# Nanobody edits against the GntR-family regulator YhcF

The target is YhcF, a DNA-binding transcriptional regulator of the GntR family from Dermacoccaceae; the sequence used may be a single domain of it. The site is a mostly helical surface, bordered by strands and loops.

Target sequence: MFIPQRNAAVAGENAKVFTIDRESAQPTYEQICDQVAEGVRAGDFVVGSKLPTVRGLAADLRIAPGTVAKAYTELERSGLIVTRGRAGTFICAGQDTAAEELERAARELVVRVRRWNPARADVLAVVEQALKQDGIN

Starting nanobody, a VHH of 117 residues: QVQLVESGGGLVQPGGSLRLSCAASRSLSDFYLVGWYRQAPGKERESVASHIVFDPPYYADSVKGRFTISRDNAKNTVYLQMNSLKPEDTAVYYCTTRDFDTDERSWGQGTQVTVSS

Predicted complex (target, then binder):
């Protein structure tokens, strides 16, 4: 049984790498971000891998260039990619950067909730539940 | 909403140079695209140069090598450096942006560039 939510009408070489589910509640830019991050974790994208131009990827996926630009902005903020001017945009992060991002996100969580004085066990349980909901093991 | 105010237009002889400025009322980081269009009398508005974040700048064939788009994020200003100007470059030049969140295009009021002997 095949699920036709992948918008198979999208053509081009970049469409082989990225899959967009237009029926998903997840914003398209987040889908792109997740696929790049997964590609890095799985070893499909290594440091120095070149990403398509925003214009080129948007055309291949038949989505607005602003959506791709937003994804690339978030990936840059997360430290996964870097632009090198006319040379393009490249993967610049491996497992070490992912660990640093996890540490940063955890510190931000603590800062945001500490004035509510939550019990340690409650914070841990809520985080564990969120991980299970997103399929993180 | 953003207000875009162009300046730097004027009369210049063929072969001369001008630098257009476009001051934005909001941070340029709000926009994934900044660019310049022009409209000559009796003609349709046409793209001259644009920059989508992460991509190299794009130029119309008629201006490639002579015009350069750039930006100063601290001043919320987009520039168009125009060198080796030709009479064919005579037009009203418009600054334009596209918003990251809404994809809404905004336009300035335009600045006249006249290239004449």
């Amino acid at each position: 049984m095949f699920i036709p939510q992948r918008n198979a009408a999208v053509a081009g070489e970049n469409a082989k790498v990225f899959t967009i589910d237009r029926e998903s509640a997840q914003p398209t830019y987040e889908q792109i971000c997740d696929q790049v991050a997964e590609g890095v974790r799985a070893g499909d994208f290594v440091v120095g891998s070149k990403l398509p131009t925003v214009r080129g990827l948007a055309a291949d996926l038949r989505i607005a260039p602003g959506t791709v630009a937003k994804a690339y902005t978030e990936l840059e903020r997360s430290g996964l990619i870097v632009t090198r001017g006319r040379a393009g945009t490249f993967i610049c992060a491996g497992q070490d950067t992912a660990a640093e991002e996890l540490e940063r996100a955890a510190r931000e969580l603590v800062v945001r909730v500490r004035r509510w004085n939550p019990a340690r066990a409650d914070v841990l349980a809520v985080v564990e539940q969120a991980l299970k909901q997103d399929g993180i093991n | 909403q953003v207000q875009l105010v162009e300046s730097g237009g004027g009369l210049v002889q063929p072969g001369g140079s001008l630098r257009l400025s476009c001051a934005a009322s909001r941070s340029l980081s709000d926009f994934y695209l900044v660019g310049w269009y022009r409209q000559a009398p009796g003609k349709e508005r046409e793209s001259v140069a644009s920059h989508i974040v992460f991509d190299p700048p794009y130029y119309a064939d008629s201006v490639k090598g002579r015009f350069t788009i750039s930006r100063d994020n601290a001043k919320n200003t987009v520039y168009l450096q125009m060198n080796s100007l030709k009479p064919e470059d005579t037009a009203v030049y418009y600054c334009t942006t596209r918003d990251f969140d809404t994809d809404e295009r905004s336009w300035g009021q335009g600045t006249q560039v006249t290239v004449s002997s």

None of these nanobodies has been made or assayed, so every structure and binding effect is a prediction. Numbering runs sequentially along each chain and follows no antibody scheme.

At the start, the binder's CDR2 sets I52 against target V54 and R55, F54 among target V54, Y72, T73 and E76, and D55 beside target T53 and V54. Binder Y32 in CDR1 covers target P65, G66 and A69, while binder F100 in CDR3 rests on target A69 and K70. Each round edits the incumbent, the best design so far, and is judged against it.

## CDR2 between target R55 and T89

Round 1 changes S to N at position 50 and D to S at position 55, and the variant is much less likely to bind, by the model. In the incumbent, binder S50 only grazes target R55, while binder D55 hydrogen-bonds to the backbone of target V54 and R55. The variant cannot be placed reliably. A carboxylate suits exposed backbone NH groups, and serine may be too short to replace it, though either edit could be responsible.

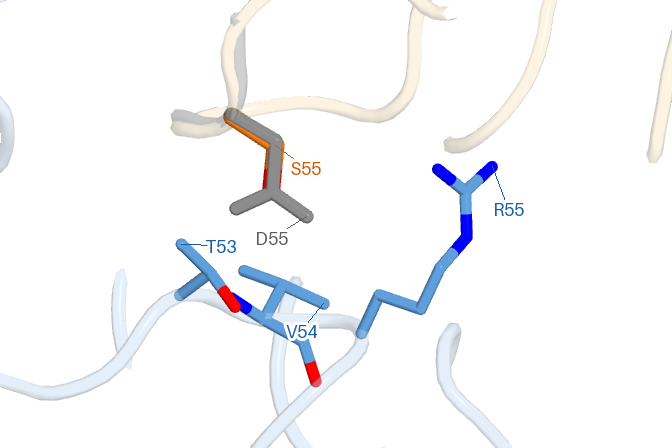
D to S at position 55, laid onto the earlier design's pose, with the old side chain gray, the new one orange and target T53, V54 and R55 blue. Dashes in these pictures mark polar contacts in a single prediction; only those that persist from model to model count as bonds in the text.

Round 2 tries F to L at position 54 with D to Y at position 101, and the modelled interaction gets much weaker. Binder F54 fills the patch around target Y72 and forms a backbone hydrogen bond to target T89, whereas D101 in CDR3 merely brushes target K70. No dependable pose emerges. Losing the broad aromatic face is the likelier cause, but it is not tested alone.

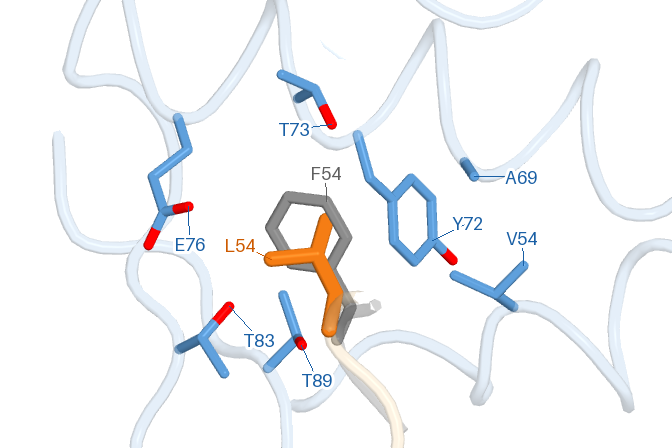
F to L at position 54, with target residues including V54, Y72, T73, E76 and T89.

With S to D at position 50 and T to D at position 102, round 3 makes the modelled interaction stronger. Where serine hardly reaches target R55, binder D50 forms a salt bridge with it, and binder P57 also settles against target R86. Position 102 in CDR3 has no lasting contact before or after, so the new charge pair is the most plausible source of the gain. Both edits carry forward.

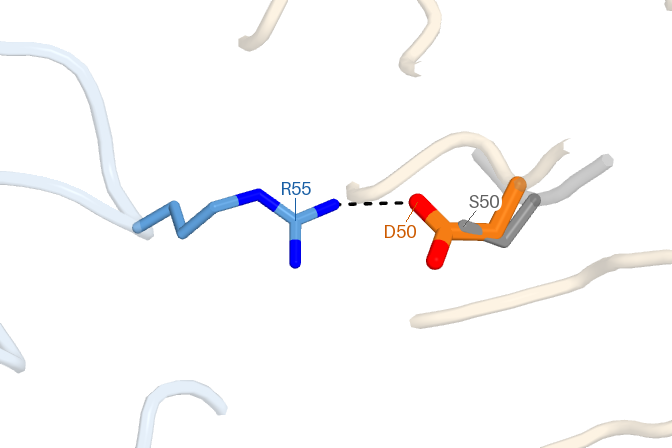
S to D at position 50, beside target R55.

Round 4 introduces F to T at position 54 and D to T at position 55. By the model, binding becomes far less likely. These edits remove both the ring beside target Y72 and the carboxylate that holds the backbone of target V54 and R55, and the variant finds no convincing placement. Short, branched threonines probably cannot supply the same surface or hydrogen-bond geometry.

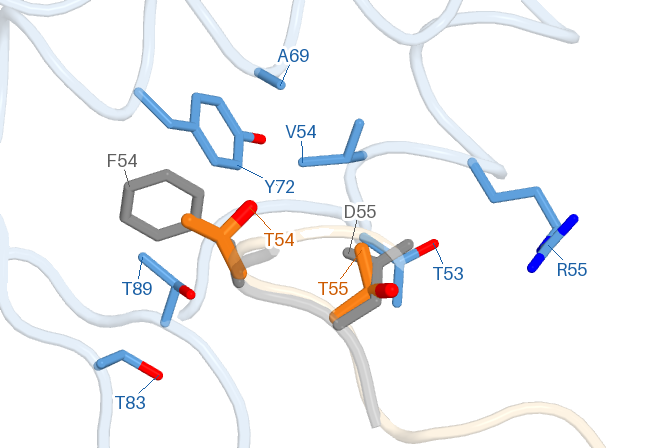
F to T at position 54 and D to T at position 55, laid onto the earlier design's pose near target T53, V54, R55 and Y72.

Round 5 pairs F to M at position 54 with Y to F at position 59, and the modelled interaction gets weaker. Binder M54 still meets target V54, Y72 and E76 and keeps the backbone bond to T89, but loses target T73. Position 59 gives up a faint contact with target R86. Flexible methionine seems to be only a partial substitute for the ring, although the missing tyrosine hydroxyl may contribute.

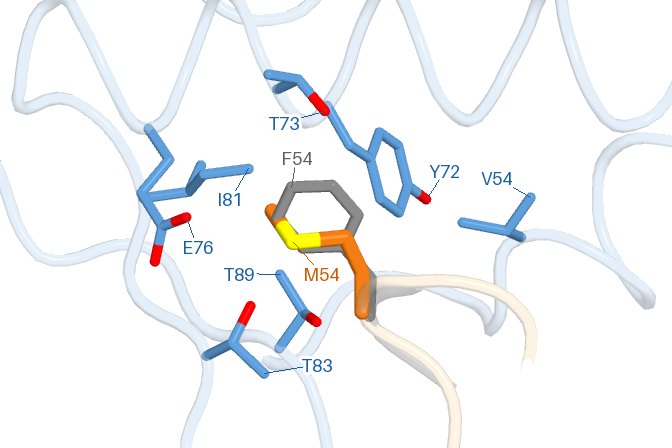
F to M at position 54, with target V54, Y72, T73, E76 and T89 among the residues drawn.

In round 6, F to G at position 54 and R to Q at position 105 leave the design much less likely to bind, by the model. Binder G54 retains the backbone bond to target T89 but none of the ring's packing, and binder P57 no longer rests on target R86. Position 105 in CDR3 has no steady partner in either form. The backbone bond alone appears insufficient, and glycine may also loosen the loop.

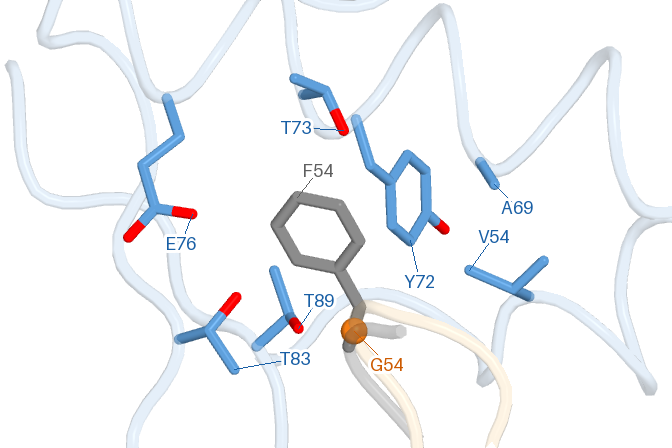
F to G at position 54, with target residues including V54, Y72, E76 and T89.

Round 7 changes D to T at position 55 and Y to W at position 58, and the modelled interaction weakens sharply. Beforehand, binder D55 holds the backbone of target V54 and R55, while binder Y58 just skims that arginine. The variant's pose is too uncertain to show new contacts. Loss of the carboxylate would agree with rounds 1 and 4, but the bulky tryptophan could also interfere.

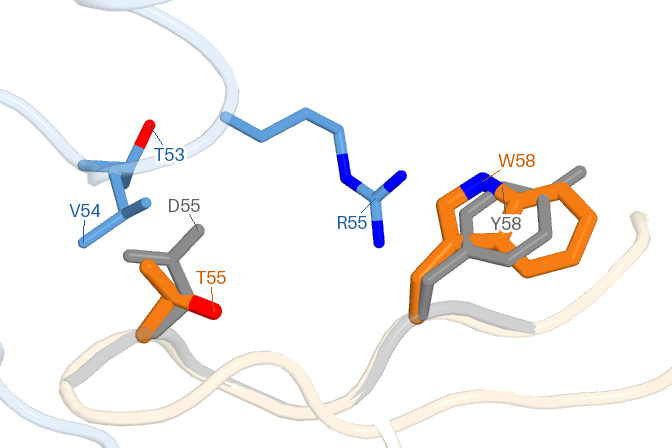
D to T at position 55 and Y to W at position 58, laid onto the earlier design's pose beside target T53, V54 and R55.

## The aromatics around target A69

Round 8 makes two CDR3 edits, F to Y at position 100 and D to L at position 103, and the model rates binding as far less likely. In the incumbent, binder F100 lies against target A69 and K70, and binder D103 lightly contacts target A64. No trustworthy pose remains. A hydroxyl may be costly to bury against alanine and the lysine's carbon chain, or leucine may disturb the loop; this round cannot separate the two.

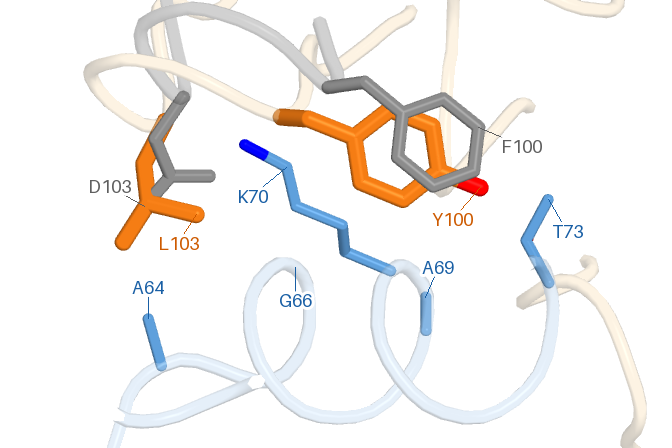
F to Y at position 100 and D to L at position 103, laid onto the earlier design's pose near target A64, A69 and K70.

Round 9 combines Y to S at position 32 with F to L at position 54, giving a much weaker modelled interaction. Binder Y32 spreads over target P65, G66 and A69, small residues that leave room for a flat ring. Serine is unlikely to cover them, and the variant has no reliable placement. Leucine at position 54 also features in the large loss of round 2, so the cost of removing the tyrosine is unresolved.

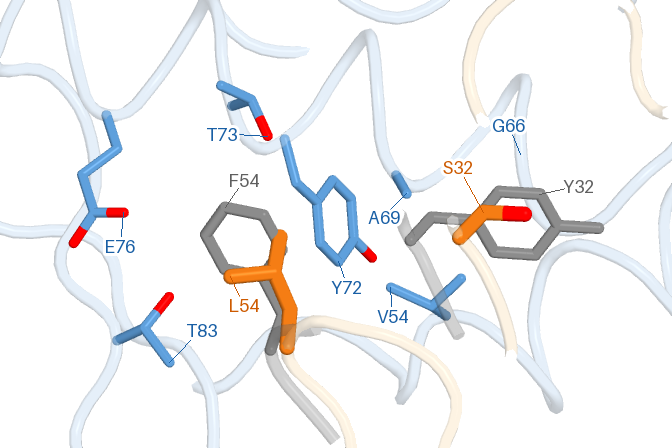
F to L at position 54 and Y to S at position 32, with target residues including V54, G66, A69 and Y72.

## The surroundings of target R55 and the CDR3 edge

Round 10 brings L to I at position 28 and Y to K at position 58, and the design is more likely to bind, by the model. Position 28 in CDR1 makes no persistent contact either way. Binder K58 lies along target R55, which the tyrosine only grazes, but this puts two positive charges close together. Packing by the lysine's carbon chain may outweigh the repulsion, or I28 may help indirectly; the contacts do not settle it. Both edits join the incumbent.

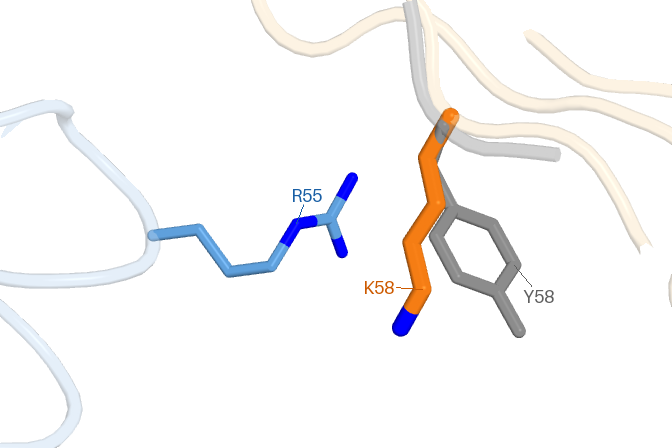
Y to K at position 58, beside target R55.

Round 11 tests I to F at position 52 and K to V at position 58, and the modelled interaction gets much weaker. Binder F52 contacts target R55 and P65, giving up the isoleucine's contact with target V54. Binder V58 still touches target R55, but the salt bridge from binder D50 disappears. The larger ring may push the arginine away from its partner, though the valine could share the blame.

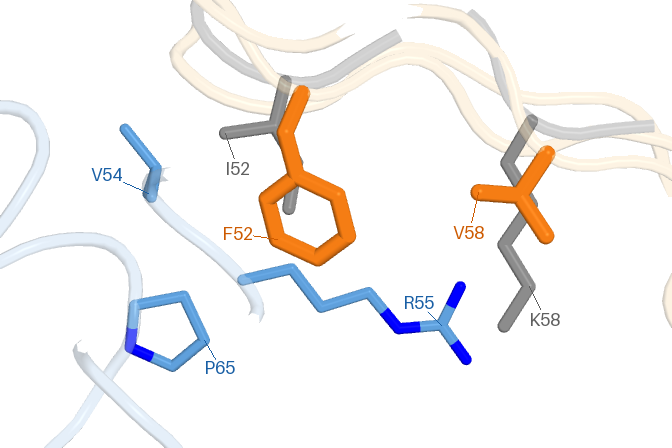
I to F at position 52 and K to V at position 58, with target V54, R55 and P65.

In round 12, D to Q at position 101 and R to Q at position 105 strengthen the modelled interaction. Neither CDR3 position holds a steady contact with the target before or after, so the contacts do not explain the gain. An effect on loop shape is possible. Both glutamines carry forward.

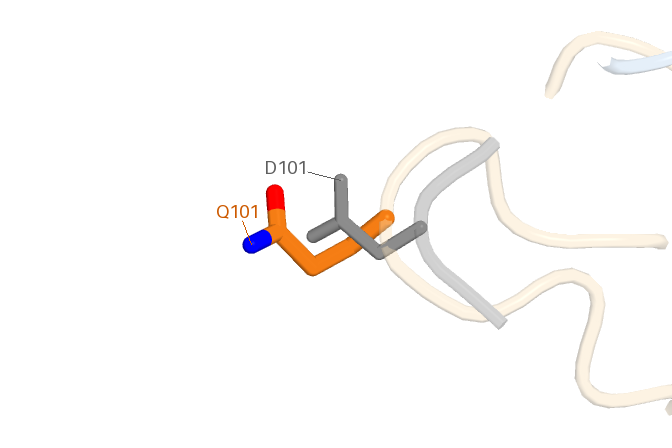
D to Q at position 101, with no target residue close enough to be drawn.

## The CDR2 tip and its flanking contacts

Round 13 takes F to M at position 54 together with P to T at position 57, and binding is less likely, by the model. Binder M54 keeps target Y72, E76 and the backbone bond to T89, and it reaches target I81 while losing V54 and T73. Binder T57 drops what is by now a marginal proline contact with target R86. As in round 5, methionine seems to cover the ring's patch incompletely, and removing proline may also relax the turn.

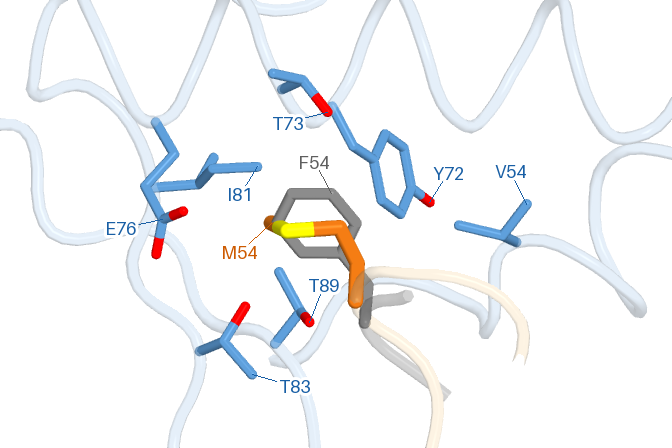
F to M at position 54, with target residues including V54, Y72, T73, E76 and I81.

Round 14 applies V to I at position 53 and D to E at position 55. The modelled interaction becomes far weaker. Binder V53 only brushes target V54 and A69, whereas I53 sits against A69. Binder E55 preserves the aspartate's backbone hydrogen bonds and adds packing and a salt bridge with target R55, and binder P56 gains contact with target R86. These richer contacts do not account for the loss. One possibility is that the longer side chains fit only by straining the loop.

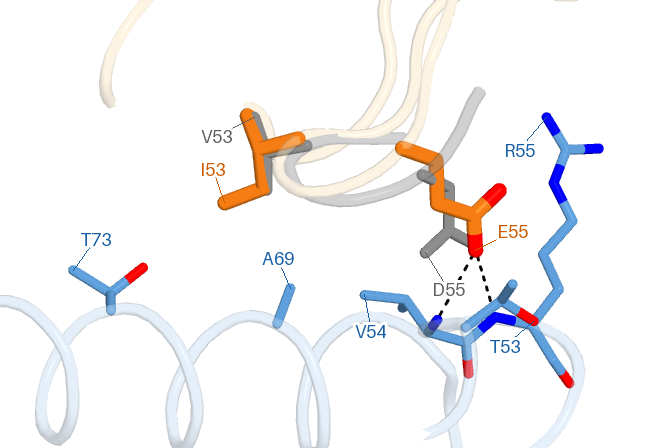
D to E at position 55 and V to I at position 53, with target T53, V54, R55, A69 and T73.

Round 15 changes D to W at position 50 and F to Y at position 54, and the variant is much less likely to bind, by the model. Binder Y54 keeps the phenylalanine's contacts and adds hydrogen bonds to target T73 and E76. Binder W50 leans on target R55 in place of the salt bridge, while binder I52 and K58 both lose their packing against that arginine. Disruption there is the more evident explanation, leaving tyrosine's own effect unknown.

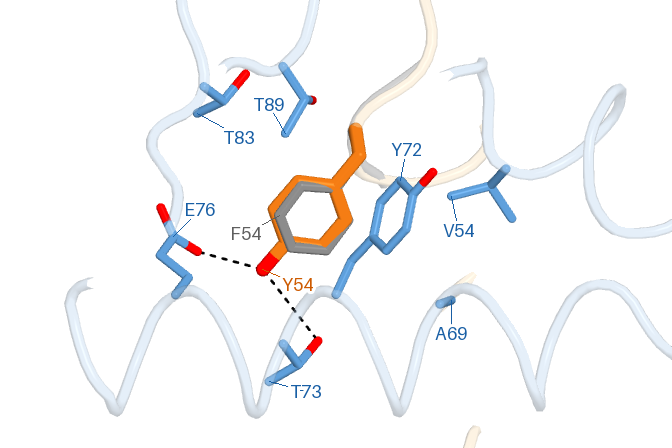
F to Y at position 54, with target residues including V54, Y72, T73, E76 and T89.

With Y to R at position 32 and I to F at position 52, round 16 yields a much weaker modelled interaction. The edits replace the ring over target P65, G66 and A69 and the compact side chain against target V54 and R55, and the model cannot settle on a pose. Arginine probably suits that uncharged patch poorly, and phenylalanine may crowd its neighbors, as suspected in round 11.

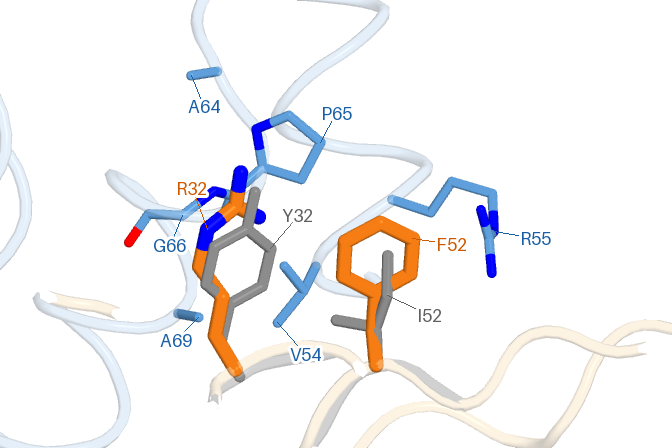
Y to R at position 32 and I to F at position 52, laid onto the earlier design's pose near target V54, R55, P65, G66 and A69.

Round 17 tries D to Q at position 50 and F to W at position 100, and the model finds binding far less likely. Binder Q50 offers target R55 a hydrogen bond in place of the salt bridge. Binder W100 keeps contact with target A69 and K70 and extends to T73. Losing the charge pair would fit rounds 11 and 15, although the larger ring may carry its own cost.

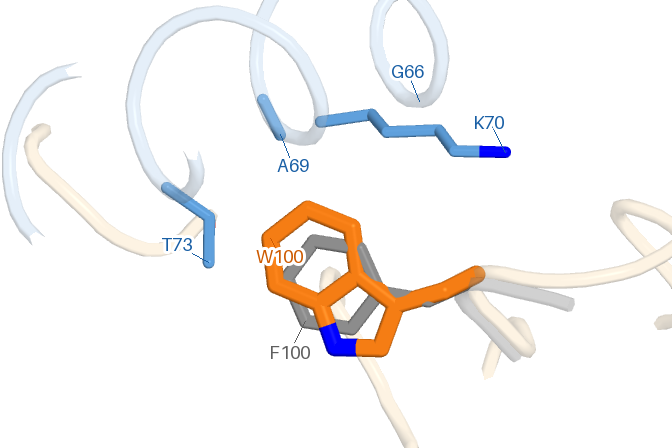
F to W at position 100, with target G66, A69, K70 and T73.

## The whole interface

The best design is the incumbent from round 12, which is far more likely to bind than the starting nanobody, by the model. It carries S to D at position 50, T to D at position 102, L to I at position 28, Y to K at position 58, D to Q at position 101 and R to Q at position 105.

Final sequence: QVQLVESGGGLVQPGGSLRLSCAASRSISDFYLVGWYRQAPGKERESVADHIVFDPPKYADSVKGRFTISRDNAKNTVYLQMNSLKPEDTAVYYCTTRDFQDDEQSWGQGTQVTVSS

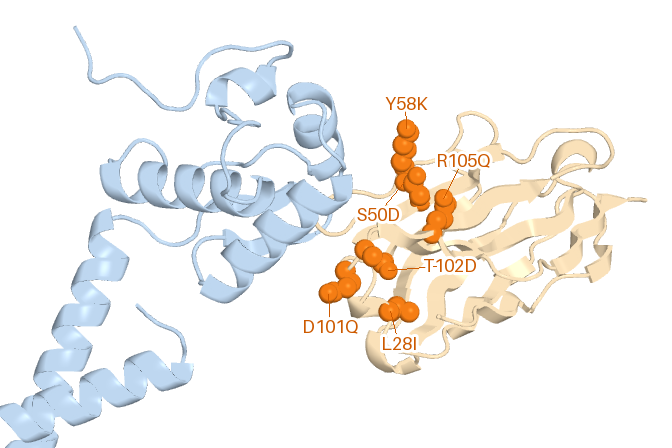
The whole final complex, with the target pale blue, the binder pale orange and the side chains that differ from the start as orange spheres.

Because the edits come in pairs, preferences at single positions remain inferences. The predictions favor an interface carried by CDR2, with two aspartates: binder D50 pairs with the charge of target R55, and binder D55 hydrogen-bonds to the backbone of target V54 and R55. They also favor a compact hydrophobic side chain at binder position 52 and a phenylalanine at position 54, spanning target V54, Y72, T73 and E76 with a backbone bond to T89. The binder's Y32 and F100 supply aromatic faces around target A69, and its K58 is accommodated beside target R55 despite the like charge.

The predictions disfavor designs that remove the ring at position 54, replace D55 even with glutamate, add bulk at positions 50 or 52, or otherwise lose the salt bridge to target R55. Nothing tried supports replacing binder Y32 or F100, and extra contacts alone are no assurance of a stronger modelled interaction.